Designing a nanobody against a bacterial antibiotic biosynthesis monooxygenase

This site on an antibiotic biosynthesis monooxygenase from Pseudomonadota posed a problem of mixed chemistry. Along a helical stretch and an adjoining loop, nonpolar side chains lay among acidic and basic ones, and a binder had to cover the former without stranding the latter away from water. All structures and binding effects described here came from modelling, not from experiment.

Target sequence: MSEQTARMSFISRMTVKSEKEAEFIRLAKALTEKVHAHEPDTLIYQFYRLREPHRFAVVESFTSEQAEHEHQNTEHFKALAPGLVDCLDGPYVREYLDPLEP

Starting nanobody: EVQLVESGGGLVEAGGSLRLSCVASGLTFGLYLMAWFRQVPGQEREFVSHIFSGSSYTYYADSVKGRFTISRDNAKNAMYLQMNELKPDDTAVYYCAAGSIFKGPATDPEDYDFWGQGTQVTVSS

The predicted pose of the binder on its target:
């Protein structure tokens, strides 16, 4: 391989409808399980509860931008992600993360 | 293949109302931020409104706020724009657009991946 693909990492923050929080957590856990089982190029995939009520984050890291694209095209993502989005109370806010270089 | 097909444009008198529809195919509709833009010949596309899939979150350009209402029906893969109290300045080609919801809210045309062919709205004085 004459070139290396750049690692792609980000944190996304969201607010969840209070009445849908249990459903959100259930779907987030189900999606995470499928990602870990089936996506070797997804290096980090973890949902977190933030300390503010009904606030959550997900940290994602992929071996490449193409790997992130493939993640979104998996059958499990297409099956589970719309339900997660339906639970949101507002926009999904993403911040990209670049590693500190040596 | 992704297709977005607008309908409902036409000629209407100032003060009147019109309802636009956009039907999408070839995408997972619930994962898309859906938007309306409009364009007058010789000008850049102007953001009108967008709507997120899983919430009631909607956002409007100041020029249409209070007069236009965006909505969507995910079961029908459809988005709508109810336009009330129309003014001659609302005359334009109206475009349906779709972009990834995961990149956040967007009002810049460059953030939208798929576009319809447009439907003409003409408001006569």

Residues are numbered sequentially along each chain, without an antibody numbering scheme. At the start, the binder's CDR1 lay against target helix residues A81 and P82, CDR2 covered target loop residues G90 and P91, and CDR3 reached both regions. A script chose the swaps and applied each set to the best design so far.

The first design carried F102G in CDR3. The phenylalanine had packed against target F77, V85 and Y92, while its backbone hydrogen-bonded to target R94. This design was predicted to bind far worse, and the model could not place it reliably. Glycine removed the whole side chain and loosened the backbone, which probably cost the loop a hydrophobic anchor.

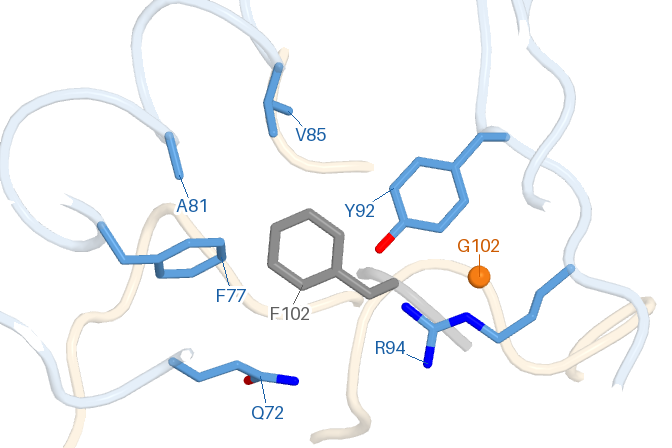
F102G near target F77, V85, Y92 and R94, with the old side chain gray, the new one orange and target residues blue. Here and below, any dashes link polar atoms that lie close in one sampled model; only those that persist from model to model count as bonds in the text.

L31W in CDR1 came together with F52W and Y57W in CDR2. L31 had rested on target A81 and P82, F52 on P91, and Y57 on G90 and P91. The trio was predicted to bind far worse, with no dependable pose. Three tryptophans may have been too bulky, though no single swap could be blamed.

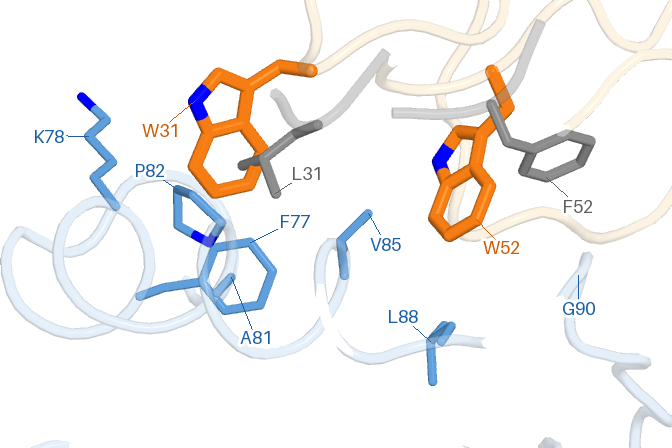
L31W and F52W near target A81, P82, V85, L88 and G90.

T28I replaced a CDR1 threonine that only grazed target P82. The result was predicted to bind better and became the best design so far. The isoleucine packed against target K78. Lysine carries several nonpolar carbons beneath its charged tip, and these probably gave the hydrophobic side chain somewhere to rest.

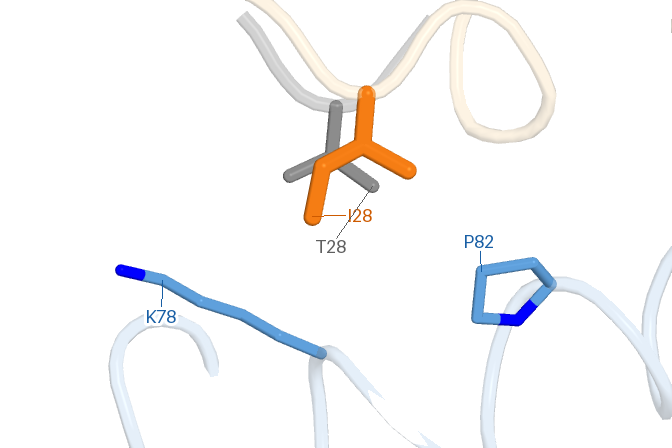
T28I beside target K78 and P82.

F52T put a small polar residue in CDR2 where a ring had lain on target P91. Binding was predicted to be far worse, and no trustworthy pose emerged. Aromatic faces stack well on proline, and threonine presumably could not supply a comparable surface.

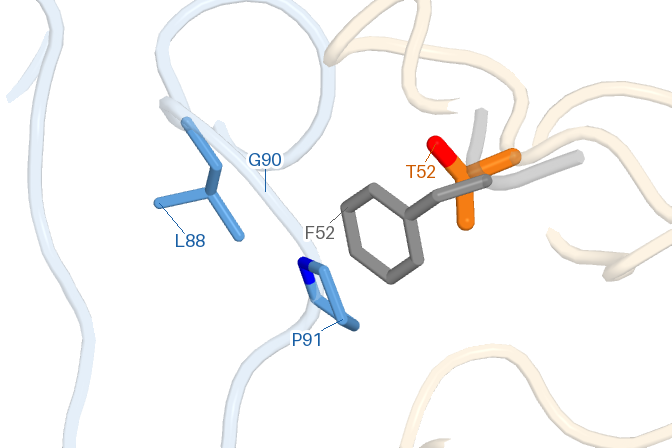
F52T beside target L88, G90 and P91.

The next design combined G54E, Y57W and F102Y. Binder G54, which had made a backbone hydrogen bond to target K17 at the start, now had no stable contact. Y57 covered target D89, G90 and P91 and hydrogen-bonded to the D89 backbone, and F102 retained its original partners. The combination was predicted to bind far worse and could not be placed with confidence. A hydroxyl in the nonpolar patch around position 102 was one possible cause, but the other swaps were not ruled out.

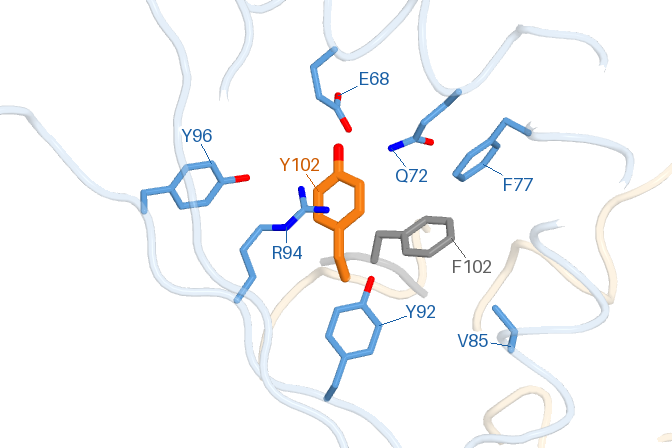
F102Y, overlaid on the earlier design's pose, near target Q72, F77, V85, Y92 and R94.

F52L exchanged the binder's ring on target P91 for a branched aliphatic side chain. This too was predicted to bind far worse. The leucine touched target V85 instead of P91, and binder F102 lost its own contact with V85. Hydrophobicity alone seemed insufficient at position 52, where the flat shape of phenylalanine probably mattered.

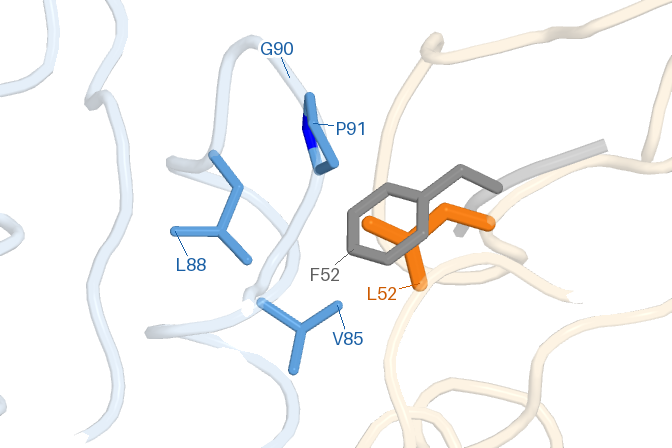
F52L near target V85, L88, G90 and P91.

In CDR3, P105R replaced a proline that packed against target P91. The design was predicted to bind worse. Arginine found no lasting partner, so the swap apparently gave up a compact contact, and perhaps some loop rigidity, for nothing in return.

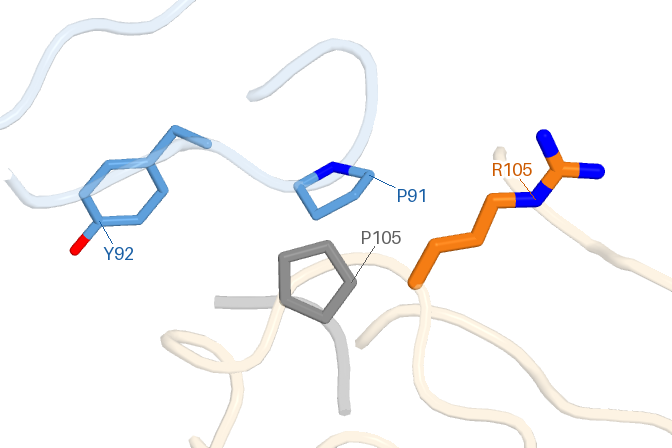
P105R beside target P91 and Y92.

P105Y offered target P91 an aromatic ring in place of the same proline. It was also predicted to bind worse. Tyrosine kept the P91 contact and binder I101 gained one with target Y92, but F102 came off target V85. Touching P91 was evidently not enough, and the proline may have helped to shape CDR3.

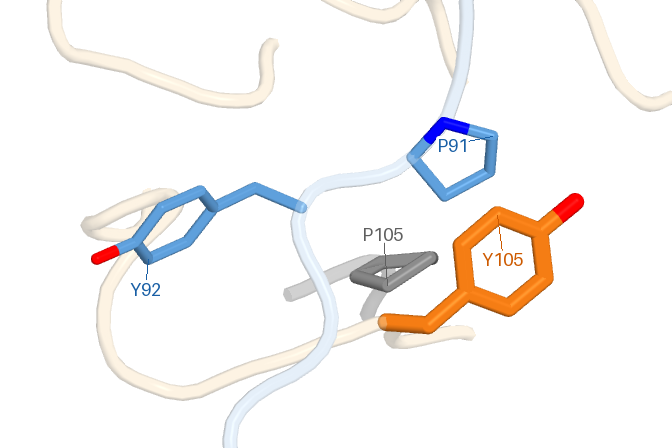
P105Y beside target P91 and Y92.

L31P, S55R and F102L changed all three CDRs at once. L31 had packed on target A81, P82 and V85, S55 had no regular partner, and F102 had met target F77, V85, Y92 and R94. The model predicted far worse binding and gave no reliable pose. Proline could have distorted CDR1, or leucine could have fitted position 102 poorly, but the effects were inseparable.

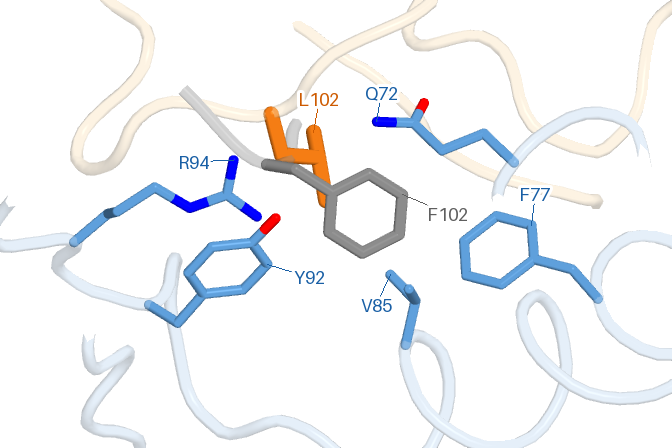
F102L near target F77, V85, Y92 and R94.

I28Y enlarged the CDR1 residue lying against target K78. The tyrosine version was predicted to bind worse than the isoleucine one. It still packed on K78, so the contacts did not explain the difference.

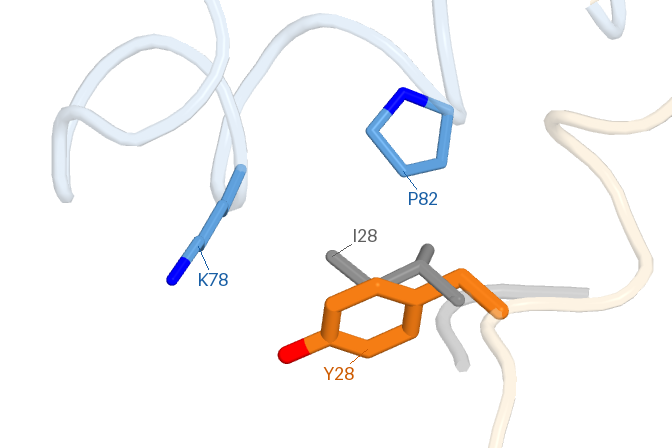
I28Y beside target K78 and P82.

G30K added a long, positively charged side chain to CDR1, where glycine had only brushed target V85. Predicted to bind better, this became the best design so far. The lysine packed on target P82 and D86 and formed a salt bridge with D86. It likely suited the spot because its carbons could lie along the helix while its tip paired with the acid.

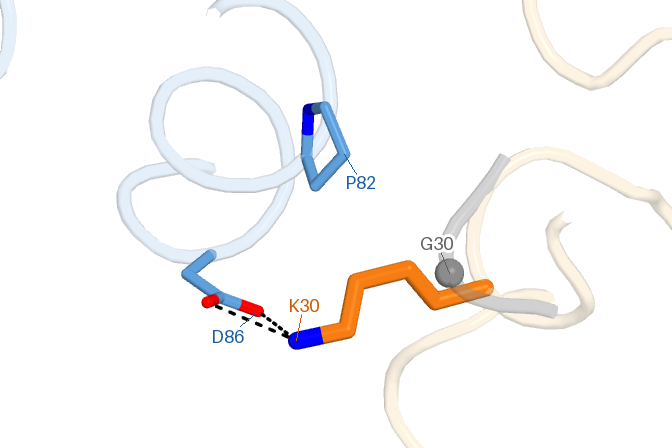
G30K beside target P82 and D86.

Three CDR3 swaps followed: G99I, I101V and K103T. G99 had no persistent contact, I101 lightly touched target V85 and Y92, and K103 just reached target R94. Together they were predicted to bind better, and all three were carried forward. V101 packed on V85, T103 skimmed target Y92, V93 and R94, and I99 stayed clear of the target. Binder F102 gained target A81 but lost Y92, while P105 gained V93. The loop may have seated more snugly, or benefited from losing a positive charge near R94, but no swap was tested alone.

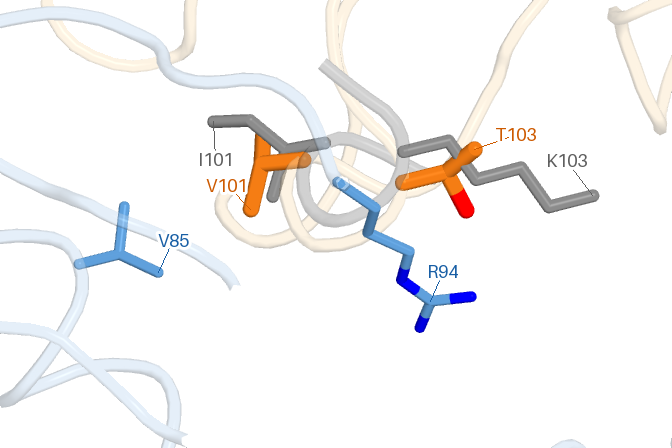
I101V and K103T near target V85 and R94.

F102M replaced the binder's ring, now packed on target F77, A81 and V85, with a flexible nonpolar chain. It was predicted to bind about equally well, and phenylalanine stayed. Methionine packed on target Q72 and F77 and preserved the backbone hydrogen bond to R94. This suggested that a sizeable, adaptable hydrophobic side chain could stand in for the ring.

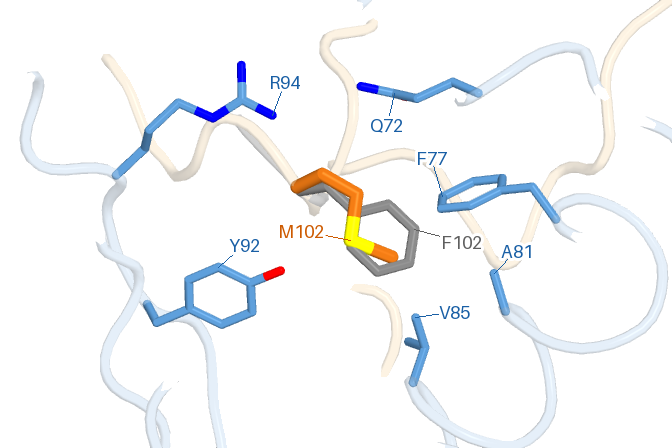
F102M near target Q72, F77, A81, V85 and R94.

Y57W, V101L and P105R were then tried together. Y57 had hydrogen-bonded to target D89 and covered D89 through P91, V101 had rested on V85, and P105 on P91 and V93. The set was predicted to bind worse. Tryptophan kept the packing without the hydrogen bond, leucine stayed on V85, and arginine again had no steady partner. Binder F52 lost target L88 and G90, although F102 regained Y92. P105R had been unfavorable alone and plausibly contributed, leaving the other swaps hard to judge.

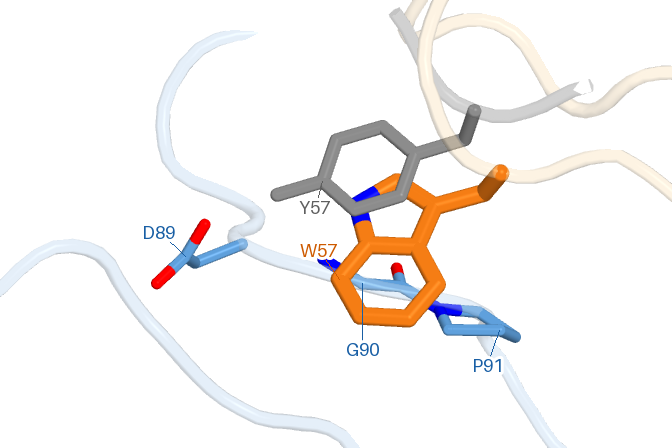
Y57W beside target D89, G90 and P91.

Another design joined K30G and L33P in CDR1 with F102L. K30 had formed the salt bridge to target D86, L33 had no consistent target contact, and F102 had packed on F77, A81 and V85. It was predicted to bind far worse, with no credible pose. Earlier designs had docked with glycine at position 30, so the lost salt bridge was probably not the whole cause. Proline may have disturbed the binder's fold, and F102L remained a suspect.

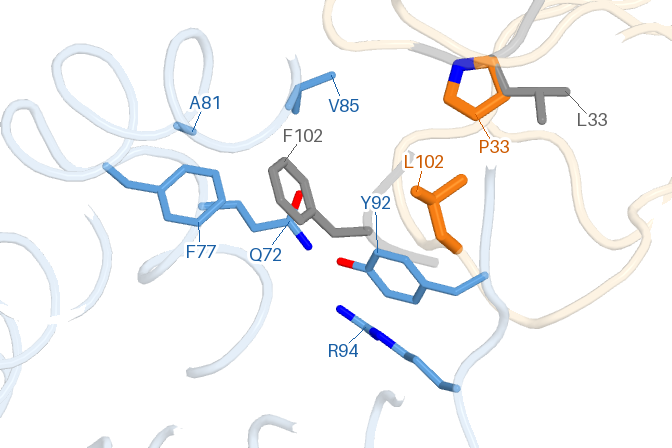
F102L and L33P, overlaid on the earlier design's pose, with target F77, A81, V85 and R94.

F102Q placed a polar amide where the binder's ring met target F77, A81 and V85. The swap was predicted to bind far worse. Glutamine kept only a backbone hydrogen bond to target R94, and the pose shifted. Binder L31 left P82 for F77 and V85, S100 gained a backbone hydrogen bond to Y92, F52 lost L88, and P105 lost P91. Since glutamine and methionine are similar in length, the contrast between them pointed to a need for nonpolar character.

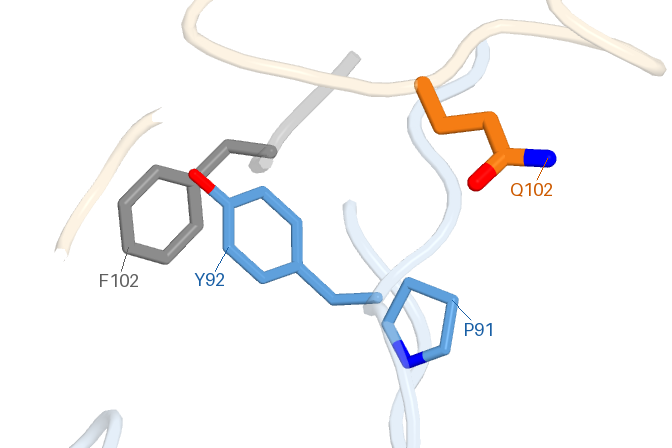
F102Q near target P91 and Y92, with the old binder overlaid on the new pose.

Y57R introduced a positive charge in CDR2, where tyrosine had hydrogen-bonded to target D89 and lain across D89, G90 and P91. Worse binding was predicted. Arginine formed a salt bridge with D89 but packed only on G90. Binder F52 lost target L88 and P105 lost V93, while F102 picked up Y92. The charge pair apparently did not repay the loss of the ring's broad contact.

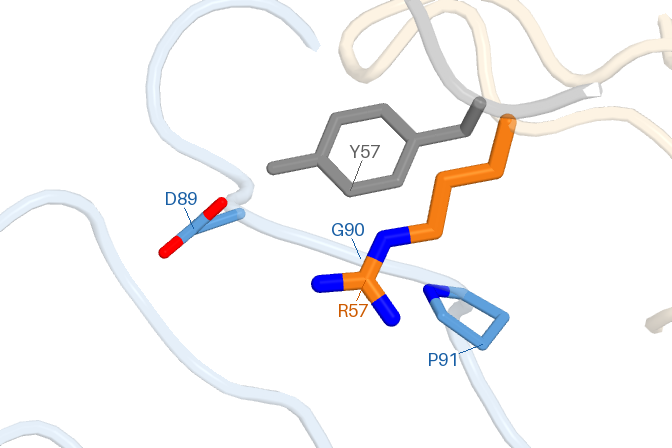
Y57R beside target D89, G90 and P91.

L31A, F102W and P105A shrank two binder side chains and enlarged a third. L31 had touched target A81 and P82, F102 had packed on F77, A81 and V85, and P105 on P91 and V93. This design was predicted to bind far worse. Tryptophan added target L84 and Y92 to the ring's contacts and kept the R94 hydrogen bond, but A31 lost its hold and A105 only grazed Y92. The losses at the two alanines may have outweighed any gain, though tryptophan itself could have strained the fit.

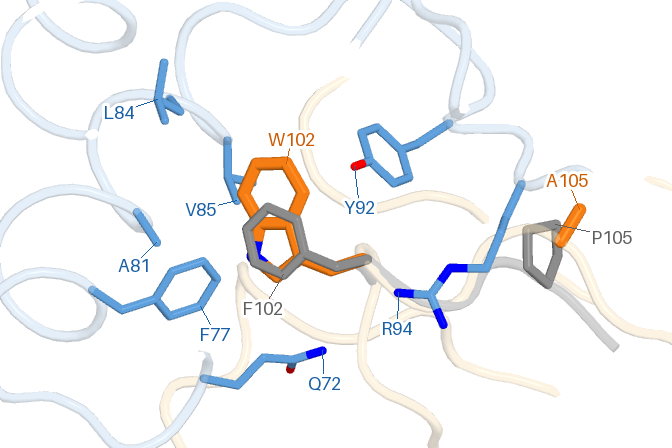
F102W and P105A near target F77, A81, L84, V85, Y92 and R94.

The best design overall carried T28I, G30K, G99I, I101V and K103T. It was predicted to bind far better than the starting nanobody, and its interface was modelled with confidence.

Final nanobody: EVQLVESGGGLVEAGGSLRLSCVASGLIFKLYLMAWFRQVPGQEREFVSHIFSGSSYTYYADSVKGRFTISRDNAKNAMYLQMNELKPDDTAVYYCAAISVFTGPATDPEDYDFWGQGTQVTVSS

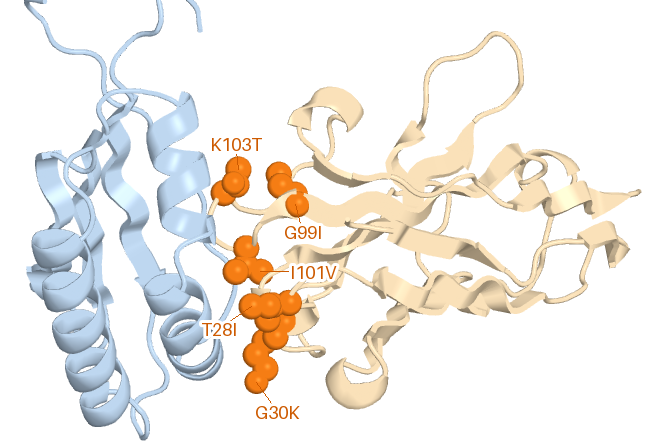
The final complex, with the target pale blue, the binder pale orange and the side chains that differ from the start as orange spheres.

For this target, the predictions favored a substantial nonpolar side chain at binder position 102, either phenylalanine or methionine, against target F77 and with its backbone bonded to R94. Over the target loop from L88 to V93, they favored phenylalanine at 52, tyrosine at 57 and proline at 105. Along the helix, they favored isoleucine at 28 against K78 and lysine at 30 paired with D86. The best design also had L31 on target A81 and P82, V101 on V85, and S100 hydrogen-bonded to Q72, although none of these was tested alone. The predictions argued against glycine or glutamine at 102, threonine or leucine at 52, tyrosine at 28, and arginine or tyrosine at 105. Adding a salt bridge was favored where glycine had left room at 30, but not where it displaced the aromatic packing at 57.